Target, a bacterial acyl carrier protein: MSDQEILDKLRTILHDTFEIEVTRVTPEAQLFADLDLDSIDAVDLAIQLQKLTGKRIQPQDFKDIRSVADVISAVHRLMAV

Starting antibody Fv: VH: QVQLQESGPGLVKPSETLSLTCTVSGFTDSHYGVHWVRQAPGKGLEWLGVIRTRRRPYYNTPFTSRLTISVDTSKNQFSLKLSSVTAADTAVYYCARKGRSNDEHWGQGTLVTVSS VL: EIVLTQSPDFQSVTPKEKVTITCRASQSVSKYLHWYQQKPDQSPKLLIKHGSELMSGIPSRFSGSGSGTDFTLTINSLEAEDAATYYCQQYYNEPYTFGQGTKLEIK

Structure prediction before any mutation:
Amino acid sequence: MSDQEILDKLRTILHDTFEIEVTRVTPEAQLFADLDLDSIDAVDLAIQLQKLTGKRIQPQDFKDIRSVADVISAVHRLMAV
Amino acid sequence: QVQLQESGPGLVKPSETLSLTCTVSGFTDSHYGVHWVRQAPGKGLEWLGVIRTRRRPYYNTPFTSRLTISVDTSKNQFSLKLSSVTAADTAVYYCARKGRSNDEHWGQGTLVTVSS
Amino acid sequence: EIVLTQSPDFQSVTPKEKVTITCRASQSVSKYLHWYQQKPDQSPKLLIKHGSELMSGIPSRFSGSGSGTDFTLTINSLEAEDAATYYCQQYYNEPYTFGQGTKLEIK
Repeated sequence: MSDQEILDKLRTILHDTFEIEVTRVTPEAQLFADLDLDSIDAVDLAIQLQKLTGKRIQPQDFKDIRSVADVISAVHRLMAV
Repeated sequence: QVQLQESGPGLVKPSETLSLTCTVSGFTDSHYGVHWVRQAPGKGLEWLGVIRTRRRPYYNTPFTSRLTISVDTSKNQFSLKLSSVTAADTAVYYCARKGRSNDEHWGQGTLVTVSS
Repeated sequence: EIVLTQSPDFQSVTPKEKVTITCRASQSVSKYLHWYQQKPDQSPKLLIKHGSELMSGIPSRFSGSGSGTDFTLTINSLEAEDAATYYCQQYYNEPYTFGQGTKLEIK
């Protein structure tokens, strides 16, 4: 999947799961600071990403994730395997 | 199971404030939005605004000066206040909740009539 | 503000026939367009989300298509219980506006 395809799917996940407006989800947006997510929400997001990729999500995969771009990169890493 | 119920006075006098409560039960989501929608008799649906967890409400443009949407999270109660009402504000008022897993639930609606 | 225009406003239809309702947005809403059914004295019921995703428990005779600005709701082989008013709503950008509605009656 391309970066844009991943971004589009992530926009859907954030919109449907957390009521985050589609236009607020940019690659630069910070998950906690800009999109108002918390640590409990991070668990829910990981579940949705596991459904998207078909891959198990390890804690290591989310260790340094702060922005939407970081999520996109993590999805790329998961799909490359 | 998620349930929503609108309540409030059925009759409000012109120039006064319409005040409604939406009581929500049966959900545990950490993130959700409660949307308010109204429908004048014989007319279409009109989106009024939304309040989301930990965020300020957003109001549809015609209502920004008159509408207040708020929440008491300890009671799972959502409030709508519409000031300076006229006969044009006579409508059935709905609250609707949208949360994770694409669930969407609507209340039954409550008719508010603005009349002397 | 994104304006949604539905067509037709009203249609009287014979049972078992196909019904097509359109919704046109004044600007692209991507896939973020939902269809609702409202029967008299009832709250709206979500039929289709994201232009084409049929909600659980909705009969398969309902389908949706489109993206961007042009969307279609189709009812294949109309049933008497489908007499209702149908609304599109965009969820792309606030305010989340509705179309004006399409009323279907059974002949």

The site is largely acidic, spanning target helix residues T12 to F18, loop residues E19 and E21, the adjoining V22 to R24, and a cluster of D36, D38, D41 and D44. Binder residues are marked heavy or light, all others belong to the target, and numbering is sequential along each chain. All structures and outcomes here are computed predictions, unverified by measurement.

## Variant 1

The heavy G33→E/R52→L/G99→A variant is predicted to lose much of the affinity of the starting design, the first baseline. No reliable pose emerges. Leucine cannot replace the salt bridges from heavy R52 to E19 and E21, and heavy E33 may repel E19.

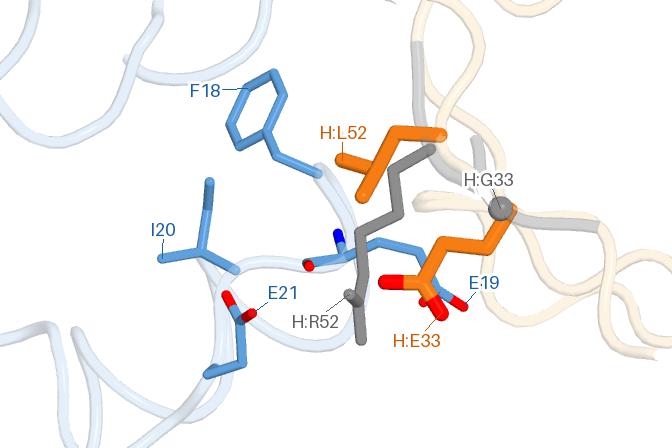
Heavy R52→L/G33→E overlaid on the earlier pose near F18 to E21, with old side chains gray, new ones orange and target residues blue. Each close-up shows one of several predicted models, with close polar atoms joined by dashes; some don't hold up in repeat predictions, and the text doesn't count them.

## Variant 2

According to the prediction, heavy G99→Y/heavy N102→L/light Y91→F binds about as well as the baseline, which stands. Heavy Y99 adds packing and a hydrogen bond at T17, while light F91 keeps its backbone bond to H15 but loses the packing. These changes may cancel. Heavy 102 has no stable contact either way.

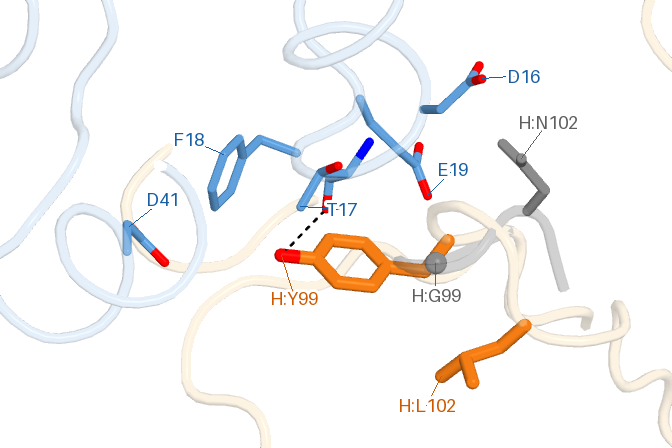
Heavy G99→Y/N102→L with D16 to E19 and D41.

## Variant 3

Consider heavy R54→Y/heavy R55→K/light Y92→F, which leaves predicted binding about level and is not retained. Heavy K55 takes over the D38 and D41 salt bridges from heavy R54, suggesting that either position can supply the charge. Light F92 preserves the packing against V22 and T23.

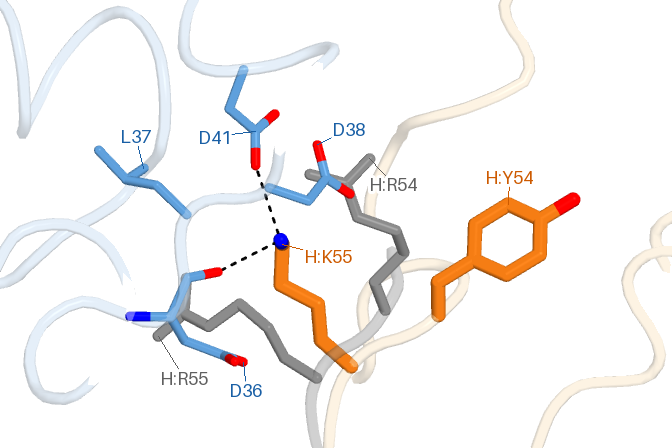
Heavy R54→Y/R55→K near D36, D38 and D41, with the old binder overlaid on the new pose.

## Variant 4

Modelled engagement of the target intensifies greatly with heavy R56→K/light Y96→R. Light Y96 only grazes E21, whereas the arginine hydrogen-bonds to H15 and brings positive charge to an acidic surface. Light Y32 and Y91 gain packing, although heavy R54 loses its salt bridges. Heavy 56 makes no lasting contact, so the light edit is the likelier, though unisolated, cause. Both enter the baseline.

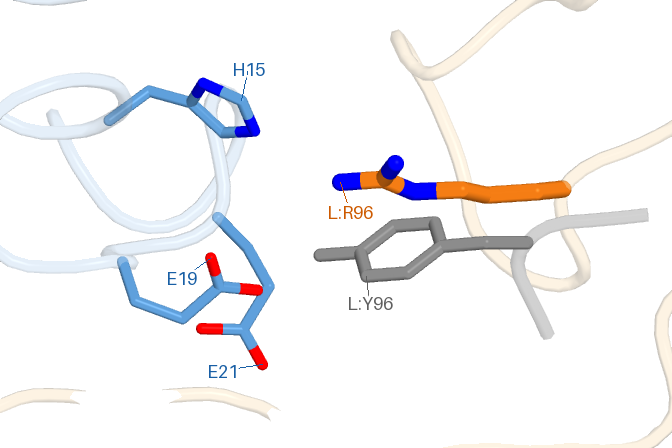
Light Y96→R with H15, E19 and E21.

## Variant 5

Under heavy R52→K/light N93→D, the predicted interaction is strongly disfavoured. Heavy K52 keeps the salt bridge to E21 but loses that to E19, while light D93 gains a hydrogen bond to T23. Lysine may substitute poorly for arginine's broader charged group.

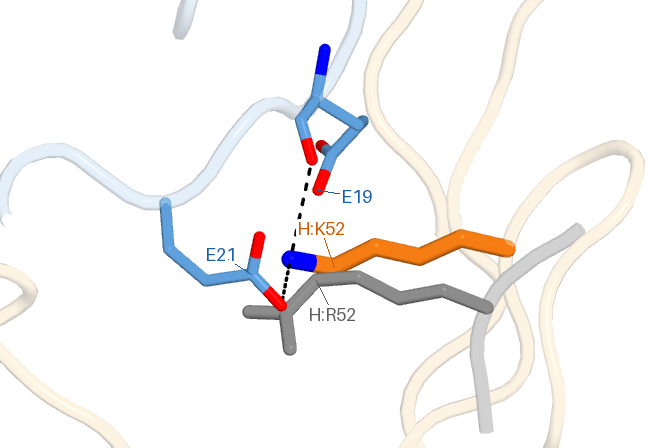
Heavy R52→K with E19 and E21.

## Variant 6

The heavy H31→S/R52→K/G99→D variant is expected to lose affinity. In a shifted pose, heavy S31 gives up histidine's F18 packing and D41 hydrogen bond, and heavy K52 forms neither of arginine's salt bridges. Heavy D99 adds negative charge without finding a target partner.

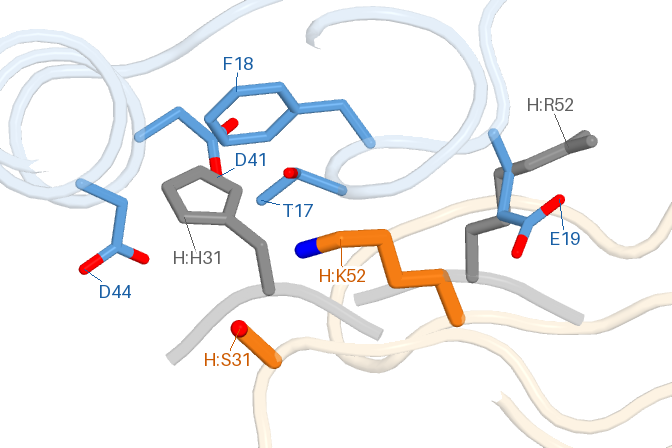
Heavy H31→S/R52→K near F18, E19, D41 and D44, with the old binder overlaid on the new pose.

## Variant 7

In the prediction, heavy H31→S/light N93→D/light E94→R binds far worse than the baseline. Light D93 bonds to T23, and light R94 turns a like-charge approach to E21 into a salt bridge. However, heavy S31 loses the F18 packing, and heavy R52 moves from E19 to F18 and D41 as the pose shifts. The missing histidine ring may outweigh the gains.

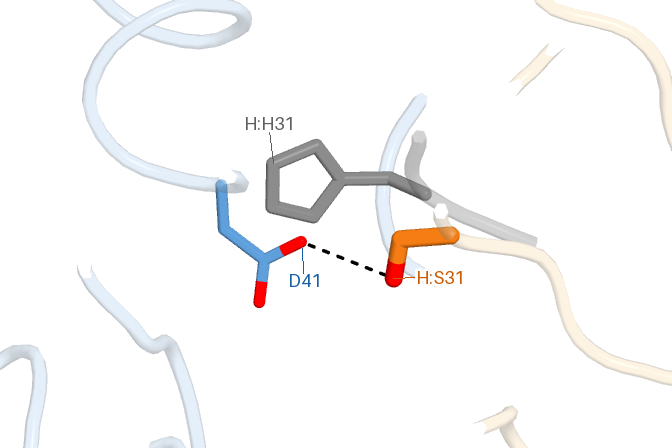
Heavy H31→S near D41, with the old binder overlaid on the new pose.

## Variant 8

Consider heavy G33→A/R52→H/R100→G, which greatly worsens computed binding. The pose shifts, and heavy A33 and H52 rest against E19, but the two arginines' salt bridges to E19, E21 and D44 disappear. Packing apparently does not compensate for the lost charge.

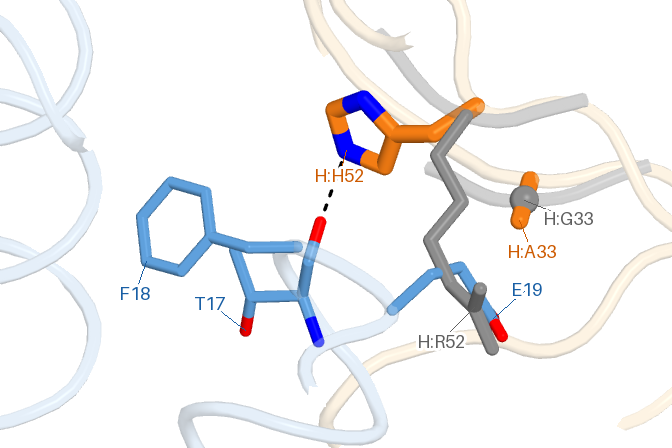
Heavy G33→A/R52→H near T17 to E19, with the old binder overlaid on the new pose.

## Variant 9

Predicted engagement wanes with heavy H31→S/light Y91→T. Heavy S31 loses hold of F18 and D41, and the shifted pose takes heavy R52 away from E19. Light T91 hydrogen-bonds to H15 but lacks tyrosine's contact with V22.

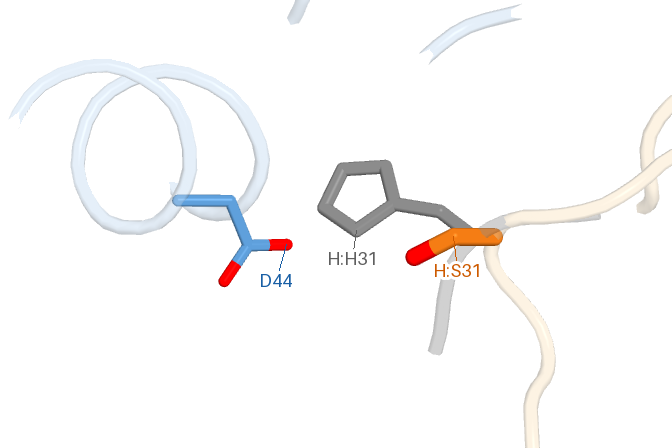
Heavy H31→S near D44, with the old binder overlaid on the new pose.

## Variant 10

With heavy S30→G/G33→L/R52→K, the modelled interaction is strongly disfavoured. Heavy G30 makes no stable contact, heavy L33 lies against F18, and heavy K52 pairs with D41 instead of E19 and E21. Heavy H31 loses its F18 packing and D41 hydrogen bond in the altered pose, perhaps displaced by the leucine.

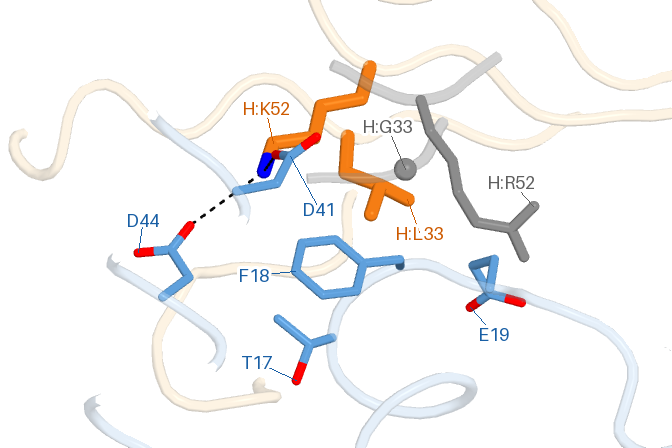
Heavy G33→L/R52→K near F18, E19 and D41, with the old binder overlaid on the new pose.

## Variant 11

The heavy H31→S/light G51→A variant is predicted to lose much affinity and has no dependable pose. Serine removes the ring that meets F18. Light G51 has no stable target contact, but alanine could disturb its loop.

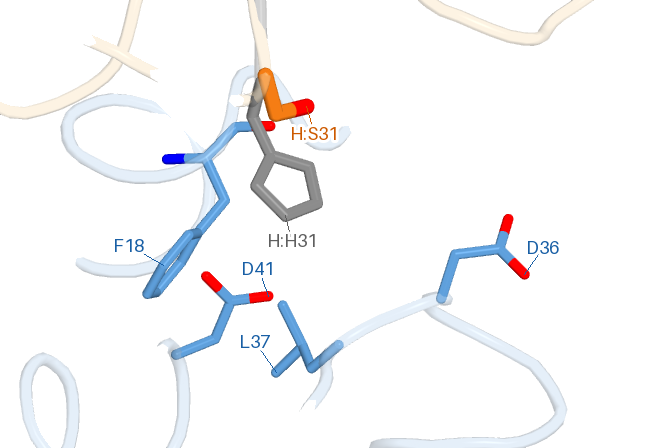
Heavy H31→S overlaid on the earlier pose near F18, D36, L37 and D41.

## Variant 12

As computed, heavy Y32→H/light Y92→D binds far worse than the baseline and cannot be placed reliably. Heavy Y32 only brushes E19, whereas light Y92 covers V22 and T23. Trading that ring for a carboxylate plausibly costs packing and adds repulsion.

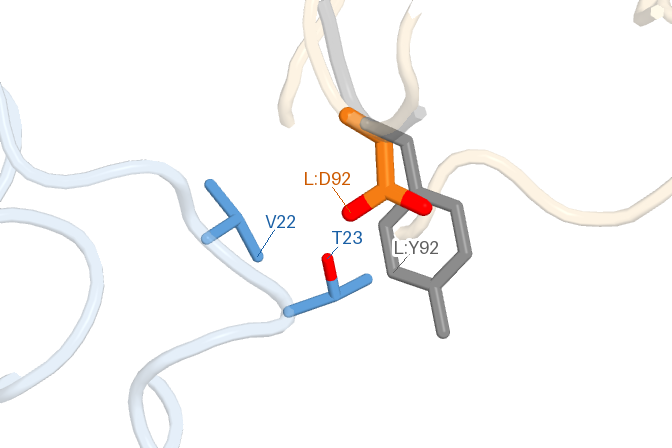
Light Y92→D overlaid on the earlier pose near V22 and T23.

## Variant 13

Consider heavy R55→N/light Y32→L/light Y92→T, which sharply weakens predicted binding. The edits remove a salt-bridge partner of E21 and two rings that together contact R11, V22 and T23. The resulting pose is too uncertain to show which loss matters.

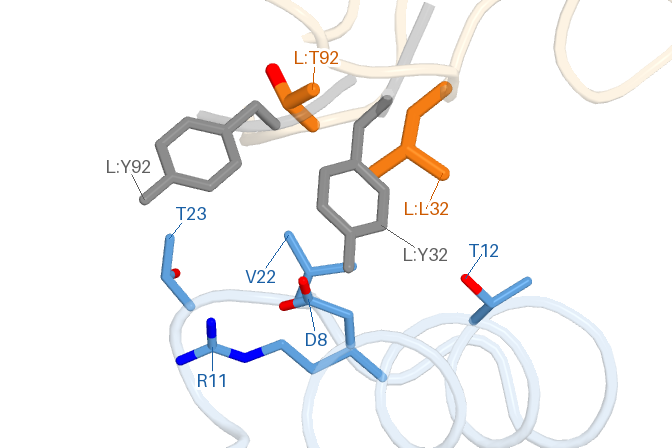
Light Y32→L/Y92→T with D8, R11, T12, V22 and T23.

## Variant 14

Modelled engagement falls steeply with heavy S30→K/light E94→Y. Both look locally favourable: heavy K30 gains a salt bridge to D44, and light Y94 replaces a like charge near E21 with packing and bonds to the E19 backbone. The pose shifts, however, and heavy R52 loses both glutamate salt bridges, possibly without adequate replacement.

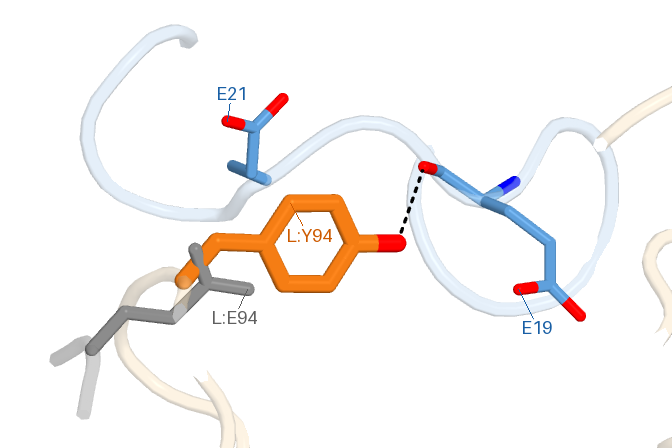
Light E94→Y with E19 and E21.

## Variant 15

Under light Y91→T/N93→D/E94→R, the predicted interaction is favoured, and all three edits enter the baseline. Light T91 gains a hydrogen bond to H15, and light D93 one to T23. Light R94 pairs with E21 despite the nearby R24. As the pose shifts, heavy R52 leaves E19, heavy Y32 packs there, and heavy H31 adds a bond to D44.

These light edits also occur in variants 7 and 9, alongside heavy H31→S. The contrast suggests that they need the histidine, or one another.

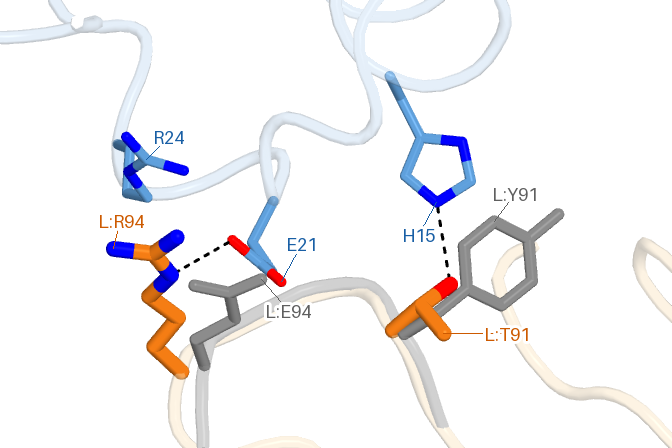
Light Y91→T/E94→R near H15, E21 and R24, with the old binder overlaid on the new pose.

## Variant 16

The heavy H31→Y/light Y32→L/light D93→R variant is expected to lose affinity. The pose shifts, and each position sheds hydrogen bonds: heavy 31 to D41 and D44, light 32 to T12, and light 93 to T23. The remaining packing appears insufficient to make up for them.

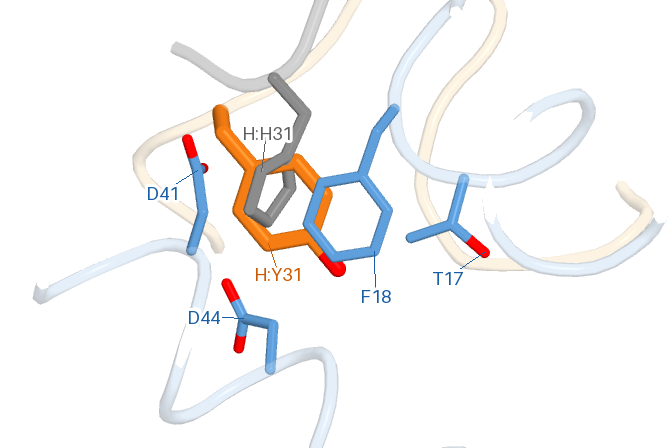
Heavy H31→Y with T17, F18, D41 and D44.

## Variant 17

According to the prediction, heavy H31→R/heavy K56→W/light R96→Y binds far worse than the baseline. Heavy R31 retains packing but lacks histidine's bonds to D41 and D44, despite its charge. Heavy W56 loses a backbone bond to D36, and light Y96 reduces the E21 salt bridge to a hydrogen bond.

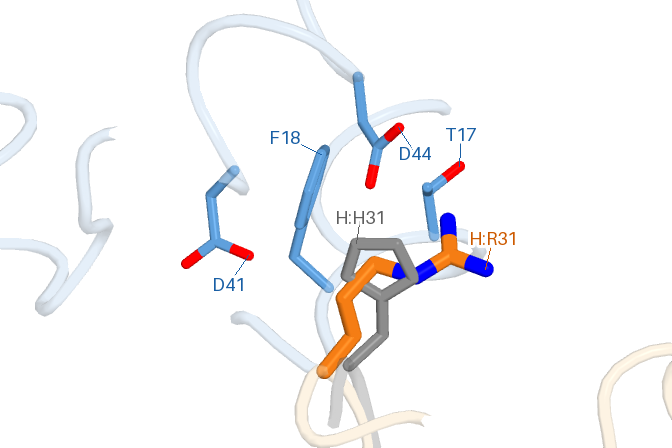
Heavy H31→R with T17, F18, D41 and D44.

## Final design

Variant 15 is the best overall and is predicted to bind far better than the start. It carries heavy R56→K and light Y91→T/N93→D/E94→R/Y96→R.

Final sequence: VH: QVQLQESGPGLVKPSETLSLTCTVSGFTDSHYGVHWVRQAPGKGLEWLGVIRTRRKPYYNTPFTSRLTISVDTSKNQFSLKLSSVTAADTAVYYCARKGRSNDEHWGQGTLVTVSS VL: EIVLTQSPDFQSVTPKEKVTITCRASQSVSKYLHWYQQKPDQSPKLLIKHGSELMSGIPSRFSGSGSGTDFTLTINSLEAEDAATYYCQQTYDRPRTFGQGTKLEIK

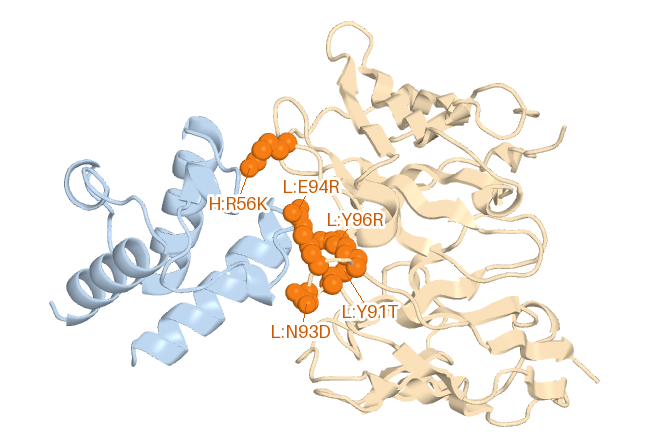
The final complex, with the target pale blue, the binder pale orange and side chains that differ from the start as orange spheres.

The predictions favour well-placed positive charge: light R94 and R96 at E21, heavy R52 at D41, and heavy R55 at D38 and D41. They also favour histidine at heavy 31, which combines F18 packing with hydrogen bonds to D41 and D44. Around H15, V22 and T23, they favour aromatic rings at light 32 and 92, with short hydrogen-bonding side chains at light 91 and 93 in the final combination.

They disfavour replacing heavy H31 or R52, even with another basic residue, and removing those light-chain rings. Heavy G33, whose backbone bonds to E19, is probably best kept small, although every enlargement accompanies a heavy R52 edit. Because all variants combine edits, these preferences for single positions remain inferences.